# Editing a minibinder against holo-ACP synthase

A tryptophan flanked by arginines marks this largely helical site on bacterial holo-[acyl-carrier-protein] synthase. The binder was a 64-residue helical miniprotein. All structures here were computed, and every change in binding is a prediction rather than a measurement.

Target: MICGVGIDLVDVERMERLLERWGERAVARLFTPSEIRHCRGKVNRAECFAARFAAKEALAKALGHGWCEHFRWLDVEVVTDRAGKPSFVISGITRELVLQKRVFLSMTHIKSHSAAIVVTEEC

Starting binder: SVRVKFEMLYIIRVIVGPDPYIQGQAIYQEVINNDYSEEEKEEADERLEVLLDKADELLDELDQ

Predicted starting complex, target first:
């Protein structure tokens, strides 16, 4: 039974401005080392980071949590398979929020925005 | 611009906590609800810059 839905849009230019102002200080606190390595290999790094921010924000919305001590951003990692299909790897205390759930993720982007939708299903 | 700075506060709130964002939201709501002149928008922009500077300080504290 579906128990949550979250969606988020992130303006790529705003992510670019954040990266310019705060750079590694912000990036290291929002994204895992694997995500950083992945996005740095992309032509449009800000788009890649914006998509992952949108994905994590959408997950928080689907679970009914914003940023809080139970939802830790670095516990959530967006991974992609060879076909480009995204999914989450969730660890730490944040994993307790999804133990009894199946989590589905889709991401897309246009030049100006990255978007993500998350659906959670109670098992 | 005020929109750009407000949206930066939205994103950084995940790291530094919600206080600068909440204050920025009040300023941004003020701007969109009151048909401000260019001078008034520039003043709001400066107030948002102060909040971004506050976010800088909070981030510095976390780096320690």

That tryptophan is the target's W22. The binder's first and third helices met around it, and the first reached on toward the target's F53 and E57. Each variant was built on the running best. Edited residues always belong to the binder, and the partners they touch to the target.

## 1. Y10→Q + P18→A

Y10, in the first helix, hydrogen-bonded to and rested against the target's E57, while P18, in the second, touched W67. One would expect this variant to bind about as tightly as the start, which stayed the running best. Neither new residue held a steady contact, suggesting the old ones contributed little.

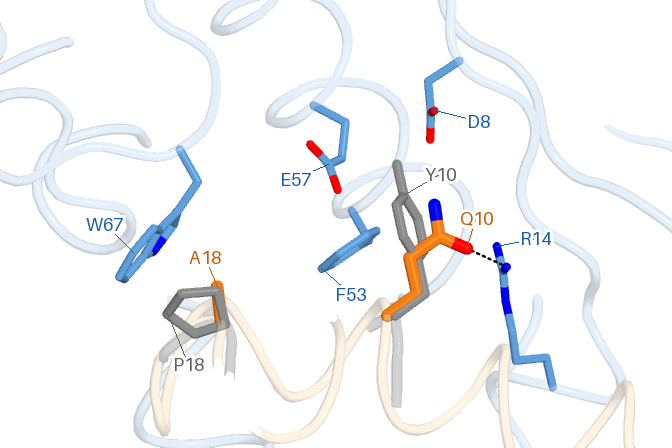
Y10→Q + P18→A near target E57 and W67, with old side chains gray, new ones orange and target residues blue. Each close-up shows one of several predicted models, with close polar atoms joined by dashes; some don't hold up in repeat predictions, and the text doesn't count them.

## 2. I15→M + E49→Q + D60→E + L62→R

I15 lay against the target's A26, R29 and L30. In the third helix, E49 paired with R21, D60 paired with R25, and L62 touched R29. Predicted binding fell far below the running best. No reliable pose emerged, though adding an arginine and removing an acid plausibly suited this positive surface poorly.

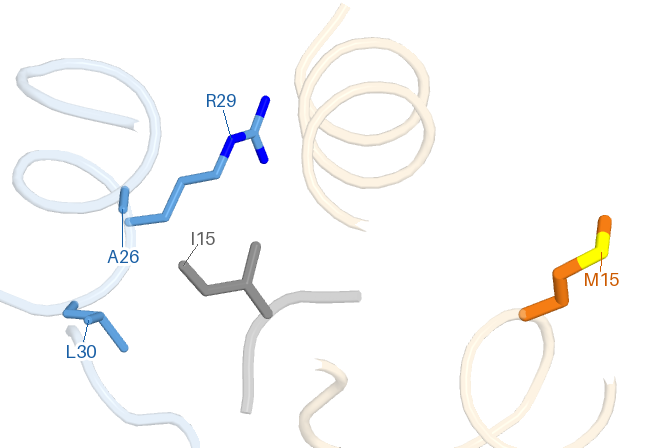
I15→M laid onto the earlier design's pose, beside target A26, R29 and L30.

## 3. V4→E + V14→Y

In the first helix, V4 touched the target's R17, and V14 nestled among L30, F53 and W73. Modelled in complex, the variant seemed a weaker binder. E4 gained a salt bridge to R17, while Y14 left L30 and reached E57 and W67. The ring may have been too large for valine's niche.

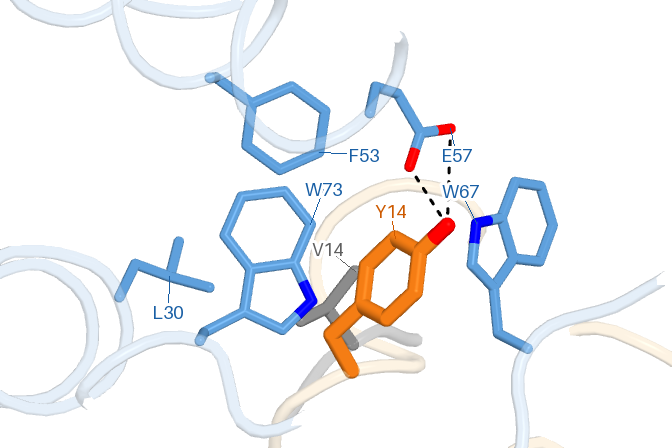
V14→Y among target L30, F53, E57, W67 and W73.

## 4. V4→L + Y10→R

V4 leaned on the target's R17, and Y10 hydrogen-bonded to E57. This variant was a better predicted binder and became the running best. L4 touched both R14 and R17. R10 formed salt bridges with D8 and E57 and a hydrogen bond to the backbone of L9. Engaging both acids probably outweighed the positive charge of the target's nearby K61.

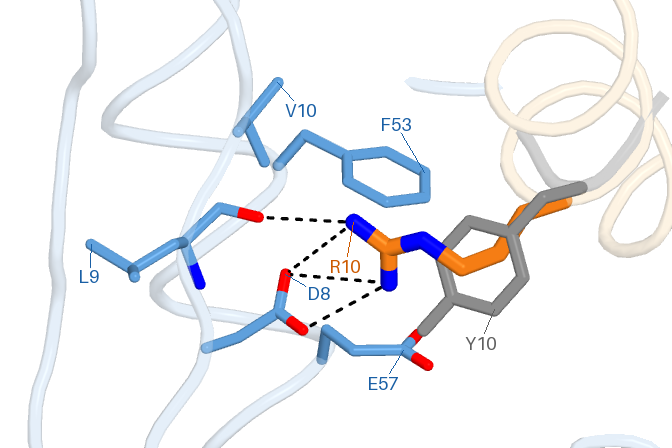
Y10→R beside target D8, L9 and E57.

## 5. R13→H + E49→K

Both edited residues made salt bridges, R13 to the target's E57 and E49 to R21. One would expect much weaker binding than with the running best. H13 instead rested on and hydrogen-bonded to W67, and K49 found no steady partner. Losing both charge pairs was a likely cause.

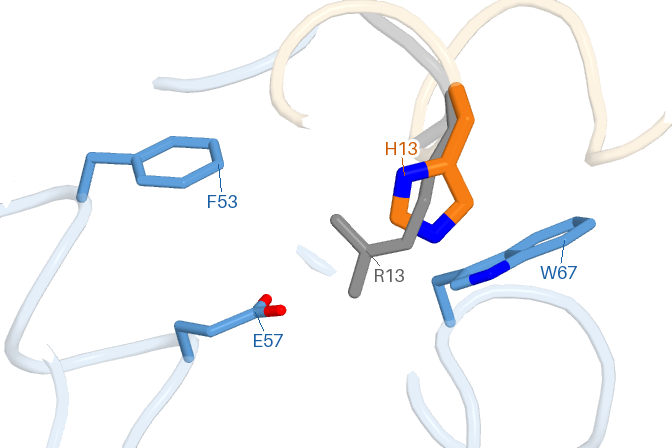
R13→H near target F53, E57 and W67.

## 6. R10→Y + D56→E

R10 bridged the target's D8 and E57, while D56, in the third helix, paired with R21 and hydrogen-bonded to W22. In the prediction, the variant underperformed the running best. Y10 reached both acids, but with neutral hydrogen bonds. The longer E56 switched to R25 and lost the hydrogen bond to W22. Either change could have hurt.

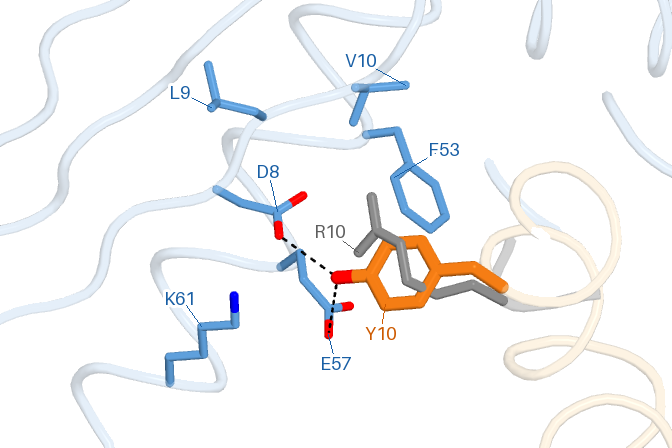
R10→Y near target D8, L9, E57 and K61.

## 7. L4→Y + R13→G

L4 rested on the target's R14 and R17, and R13 paired with E57. The modelled complex suggested weaker binding. Y4 kept the same partners, whereas G13 only grazed W67. The glycine seemed the likelier problem, since it removed a salt bridge and tends to loosen helices.

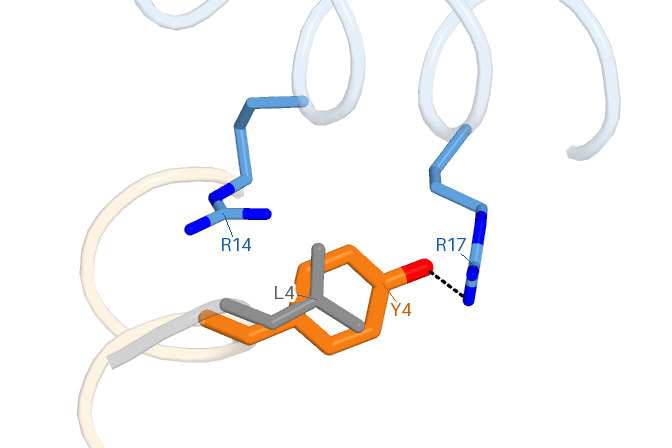
L4→Y beside target R14 and R17.

## 8. L52→Y + L62→A

L52 lay against the target's R21 and W22, and L62 made a backbone hydrogen bond to R29. This was a worse predicted binder than the running best. A62 kept that bond, but Y52 touched only R21, so reduced cover over W22 may have mattered.

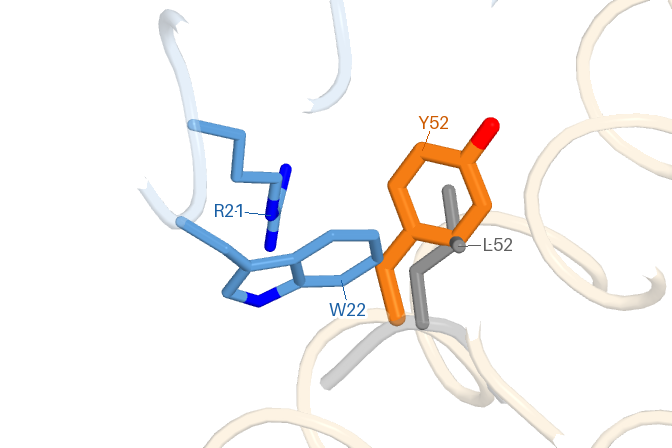
L52→Y beside target R21 and W22.

## 9. I12→Q + P20→L + V50→A + D53→Y

I12 touched the target's W22 and D53 paired with R21, while P20 and V50 had no steady partners. One would expect tighter binding from this variant, and all four edits were carried forward. Q12 touched L18 as well as W22, and the other three made no lasting contact. The binder's I15 gained W22, and its M8 traded R21 and W22 for R14 and L18. The first helix may have seated better, but no single edit could be credited.

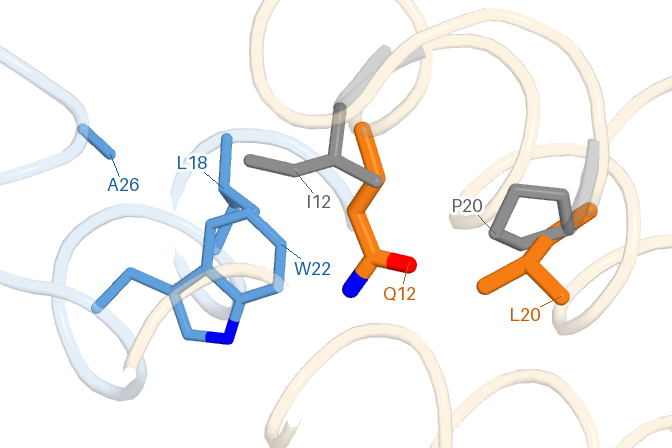
I12→Q + P20→L, with target L18, W22 and A26.

## 10. R10→Y + V14→I

R10 held the target's D8 and E57, and V14 sat against L30, F53 and W73. Computed binding fell short of the running best. I14 kept all of valine's partners, while Y10 again replaced salt bridges with hydrogen bonds, pointing to the lost charge as the likelier cause.

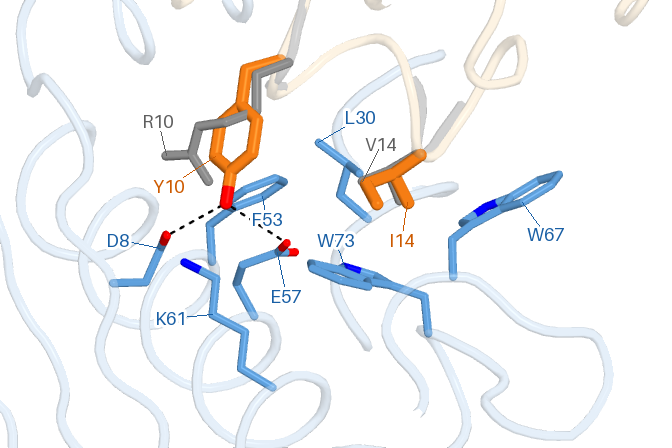
R10→Y + V14→I near target D8, L30, F53, E57 and W73.

## 11. E7→A + R10→Y + Q12→W + D56→N

E7 touched the target's R14, R10 bridged D8 and E57, Q12 met L18 and W22, and D56 held R21 and W22. As modelled, the variant seemed a far weaker binder. Its placement was too uncertain to read contacts from, but it had shed charges that faced both acidic and basic patches.

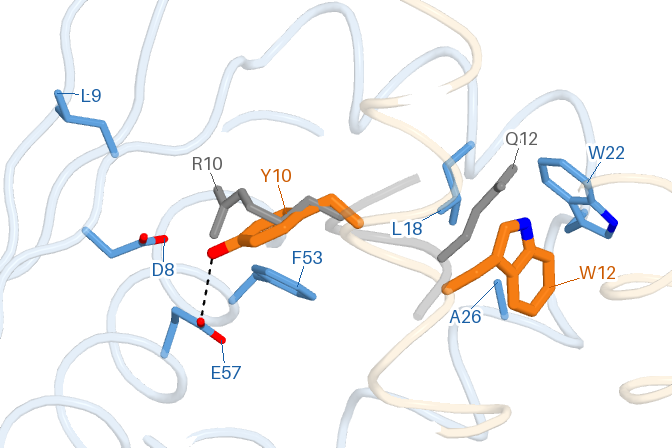
R10→Y + Q12→W, with target D8, L18, W22 and E57.

## 12. R13→W + A55→G

R13 paired with the target's E57, and A55, in the third helix, touched W22. This was a much worse predicted binder than the running best, with no dependable pose. Tryptophan could not supply the charge, and glycine may have weakened both the helix and its packing.

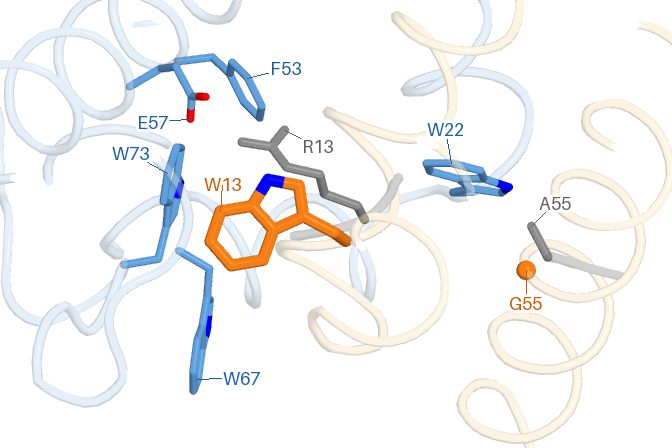
R13→W + A55→G, with target W22, E57 and W67.

## 13. L4→E + V14→I

L4 rested on the target's R14, and V14 on L30, F53 and W73. One would expect binding to match the running best, which was kept. E4 formed a salt bridge with R14, and I14 added W67. Both swaps appeared tolerable, strengthening the suspicion that losing R10 had hurt variant 10.

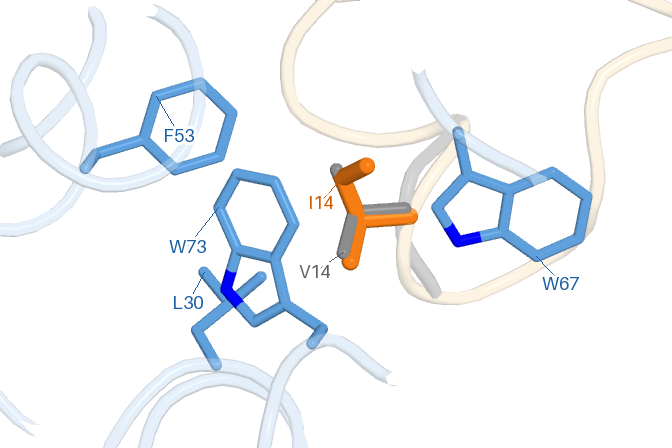
V14→I among target L30, F53, W67 and W73.

## 14. D19→E + L59→F

D19, in the second helix, had no steady partner, while L59, in the third, lay on the target's W22 and R25. In predicted binding, the variant outperformed the running best and replaced it. F59 kept both partners and added A26 and a backbone hydrogen bond to R25, although the binder's D60 lost its salt bridge there. With E19 still making no lasting contact, the broad ring was the likelier source of the gain.

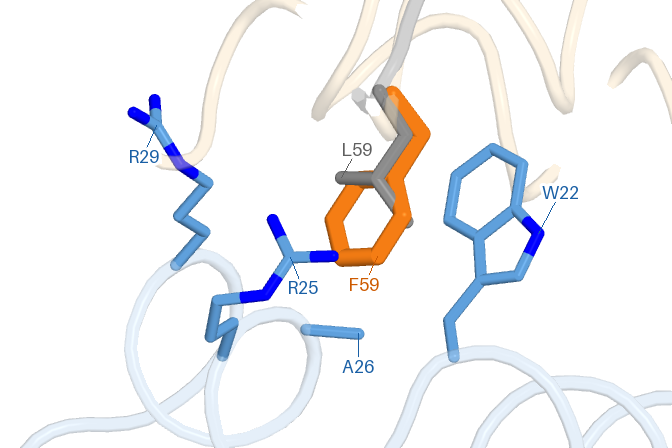
L59→F against target W22, R25, A26 and R29.

## 15. M8→L + I11→L + I15→E + D63→F

M8 touched the target's R14 and L18, and I11 touched those plus M15 and F53. I15 met W22, A26, R29 and L30, and D63, in the tail, paired with R25. Modelling suggested far weaker binding and gave no trustworthy pose. Putting a charge into I15's mostly nonpolar surroundings was one plausible cause.

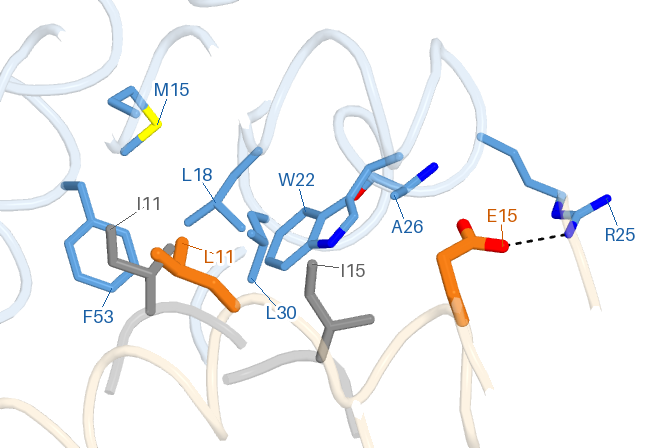
I11→L + I15→E, with target M15, L18, W22, L30 and F53.

## 16. Q12→M + R13→K + A50→K + F59→L

Q12 touched the target's L18 and W22, R13 paired with E57, A50 had no steady partner, and F59 covered W22, R25 and A26. This was a far worse predicted binder. M12 and K13 kept their partners and K50 found none, while L59 lost A26 and the backbone bond to R25. Some first-helix packing also shifted, but the contacts did not fully explain so large a drop.

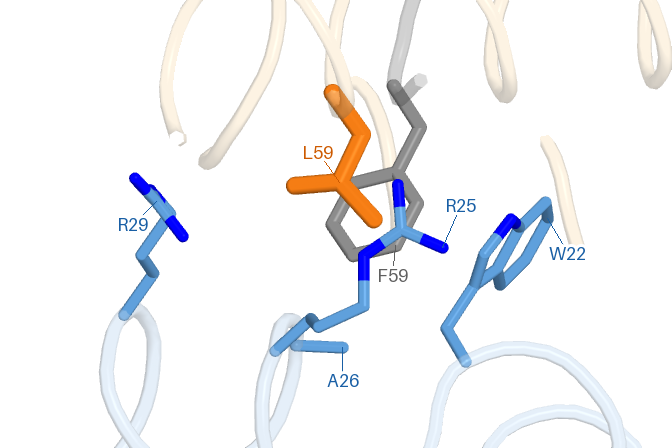
F59→L beside target W22, R25, A26 and R29.

## 17. I11→T + I15→V

Between them, these isoleucines covered the target's M15, L18, W22, L30 and F53. One would expect the variant to bind far more weakly than the running best. No pose was convincing. Both replacements were smaller and threonine is polar, so the nonpolar patch was probably left underfilled.

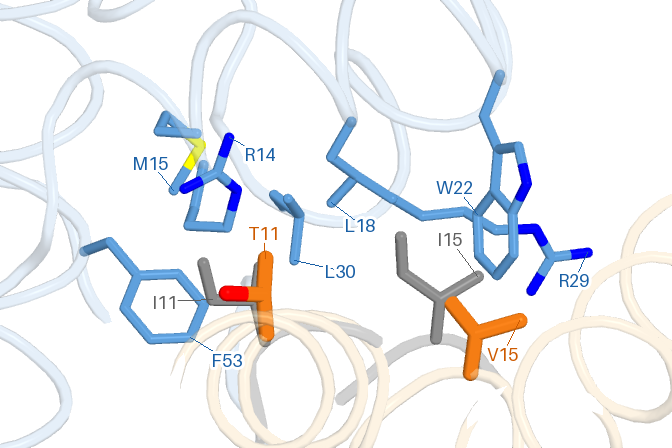
I11→T + I15→V laid onto the earlier design's pose, near target L18, W22, L30 and F53.

## 18. R13→V + L62→S

R13 paired with the target's E57, and L62 leaned on R29. Predicted binding lagged far behind the running best, and the binder had no well-defined placement. The lost salt bridge and the reduced packing could both have contributed.

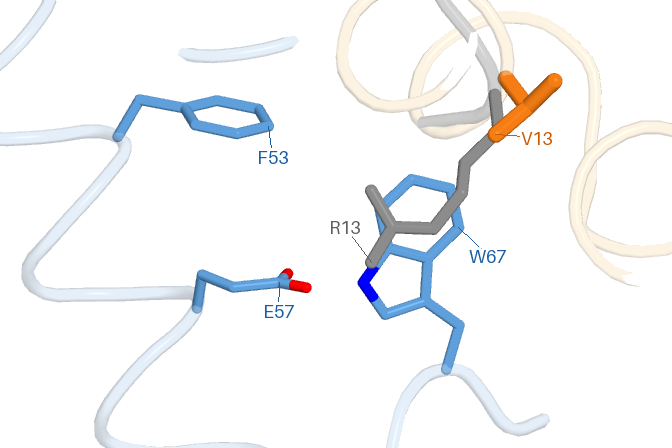
R13→V near target F53, E57 and W67.

## 19. I11→M + R13→W + V16→I + L62→D

I11 touched the target's R14, M15, L18 and F53, while R13 paired with E57, V16 touched W22, and L62 touched R29. The modelled variant seemed a much weaker binder. Without a reliable pose the cause stayed open, though R13's charge was again missing.

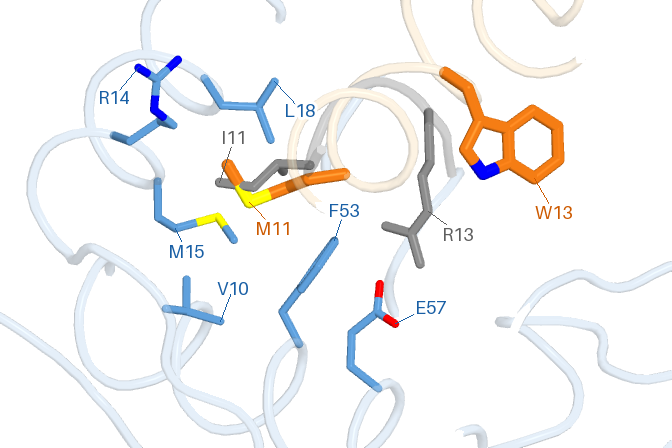
I11→M + R13→W, with target M15, L18, F53 and E57.

## What this target wants

The overall best was variant 14, predicted with a confident interface to bind far better than the start. It carried V4→L, Y10→R, I12→Q, D19→E, P20→L, V50→A, D53→Y and L59→F.

Final binder: SVRLKFEMLRIQRVIVGPELYIQGQAIYQEVINNDYSEEEKEEADERLEALLYKADELFDELDQ

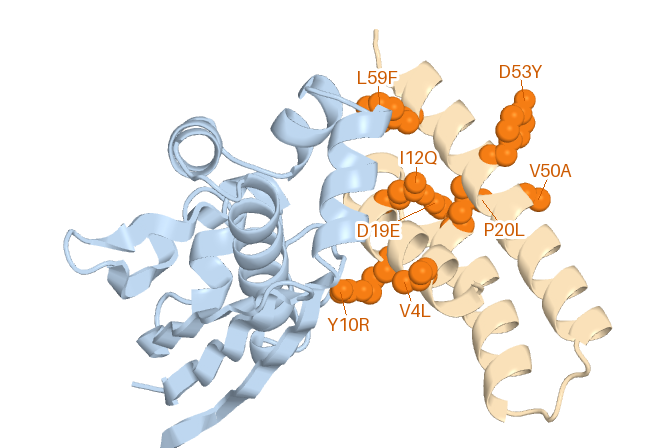
The final complex, with the target pale blue, the binder pale orange and side chains that differ from the start as orange spheres.

Edits always came in groups, so lessons about single positions are inferences. The predictions favor a nonpolar center on the first helix, with isoleucines at 11 and 15 covering the target's L18, L30 and F53, and valine or isoleucine at 14. Beside it, they favor arginines at binder positions 10 and 13, facing the target's D8 and E57. Every variant that replaced R13 fared worse, even one with lysine.

Around the target's W22, the predictions favor close packing from binder Q12, A55 and F59, with the acids D56 and D63 meeting the target's R21 and R25. Position 4 appeared more forgiving, accepting leucine or glutamate.

The changes to avoid, by these predictions, are smaller or polar residues at 11 and 15, tyrosine at 14 or 52, glycine in the contacting helices, and loss of either first-helix arginine facing the acidic patch.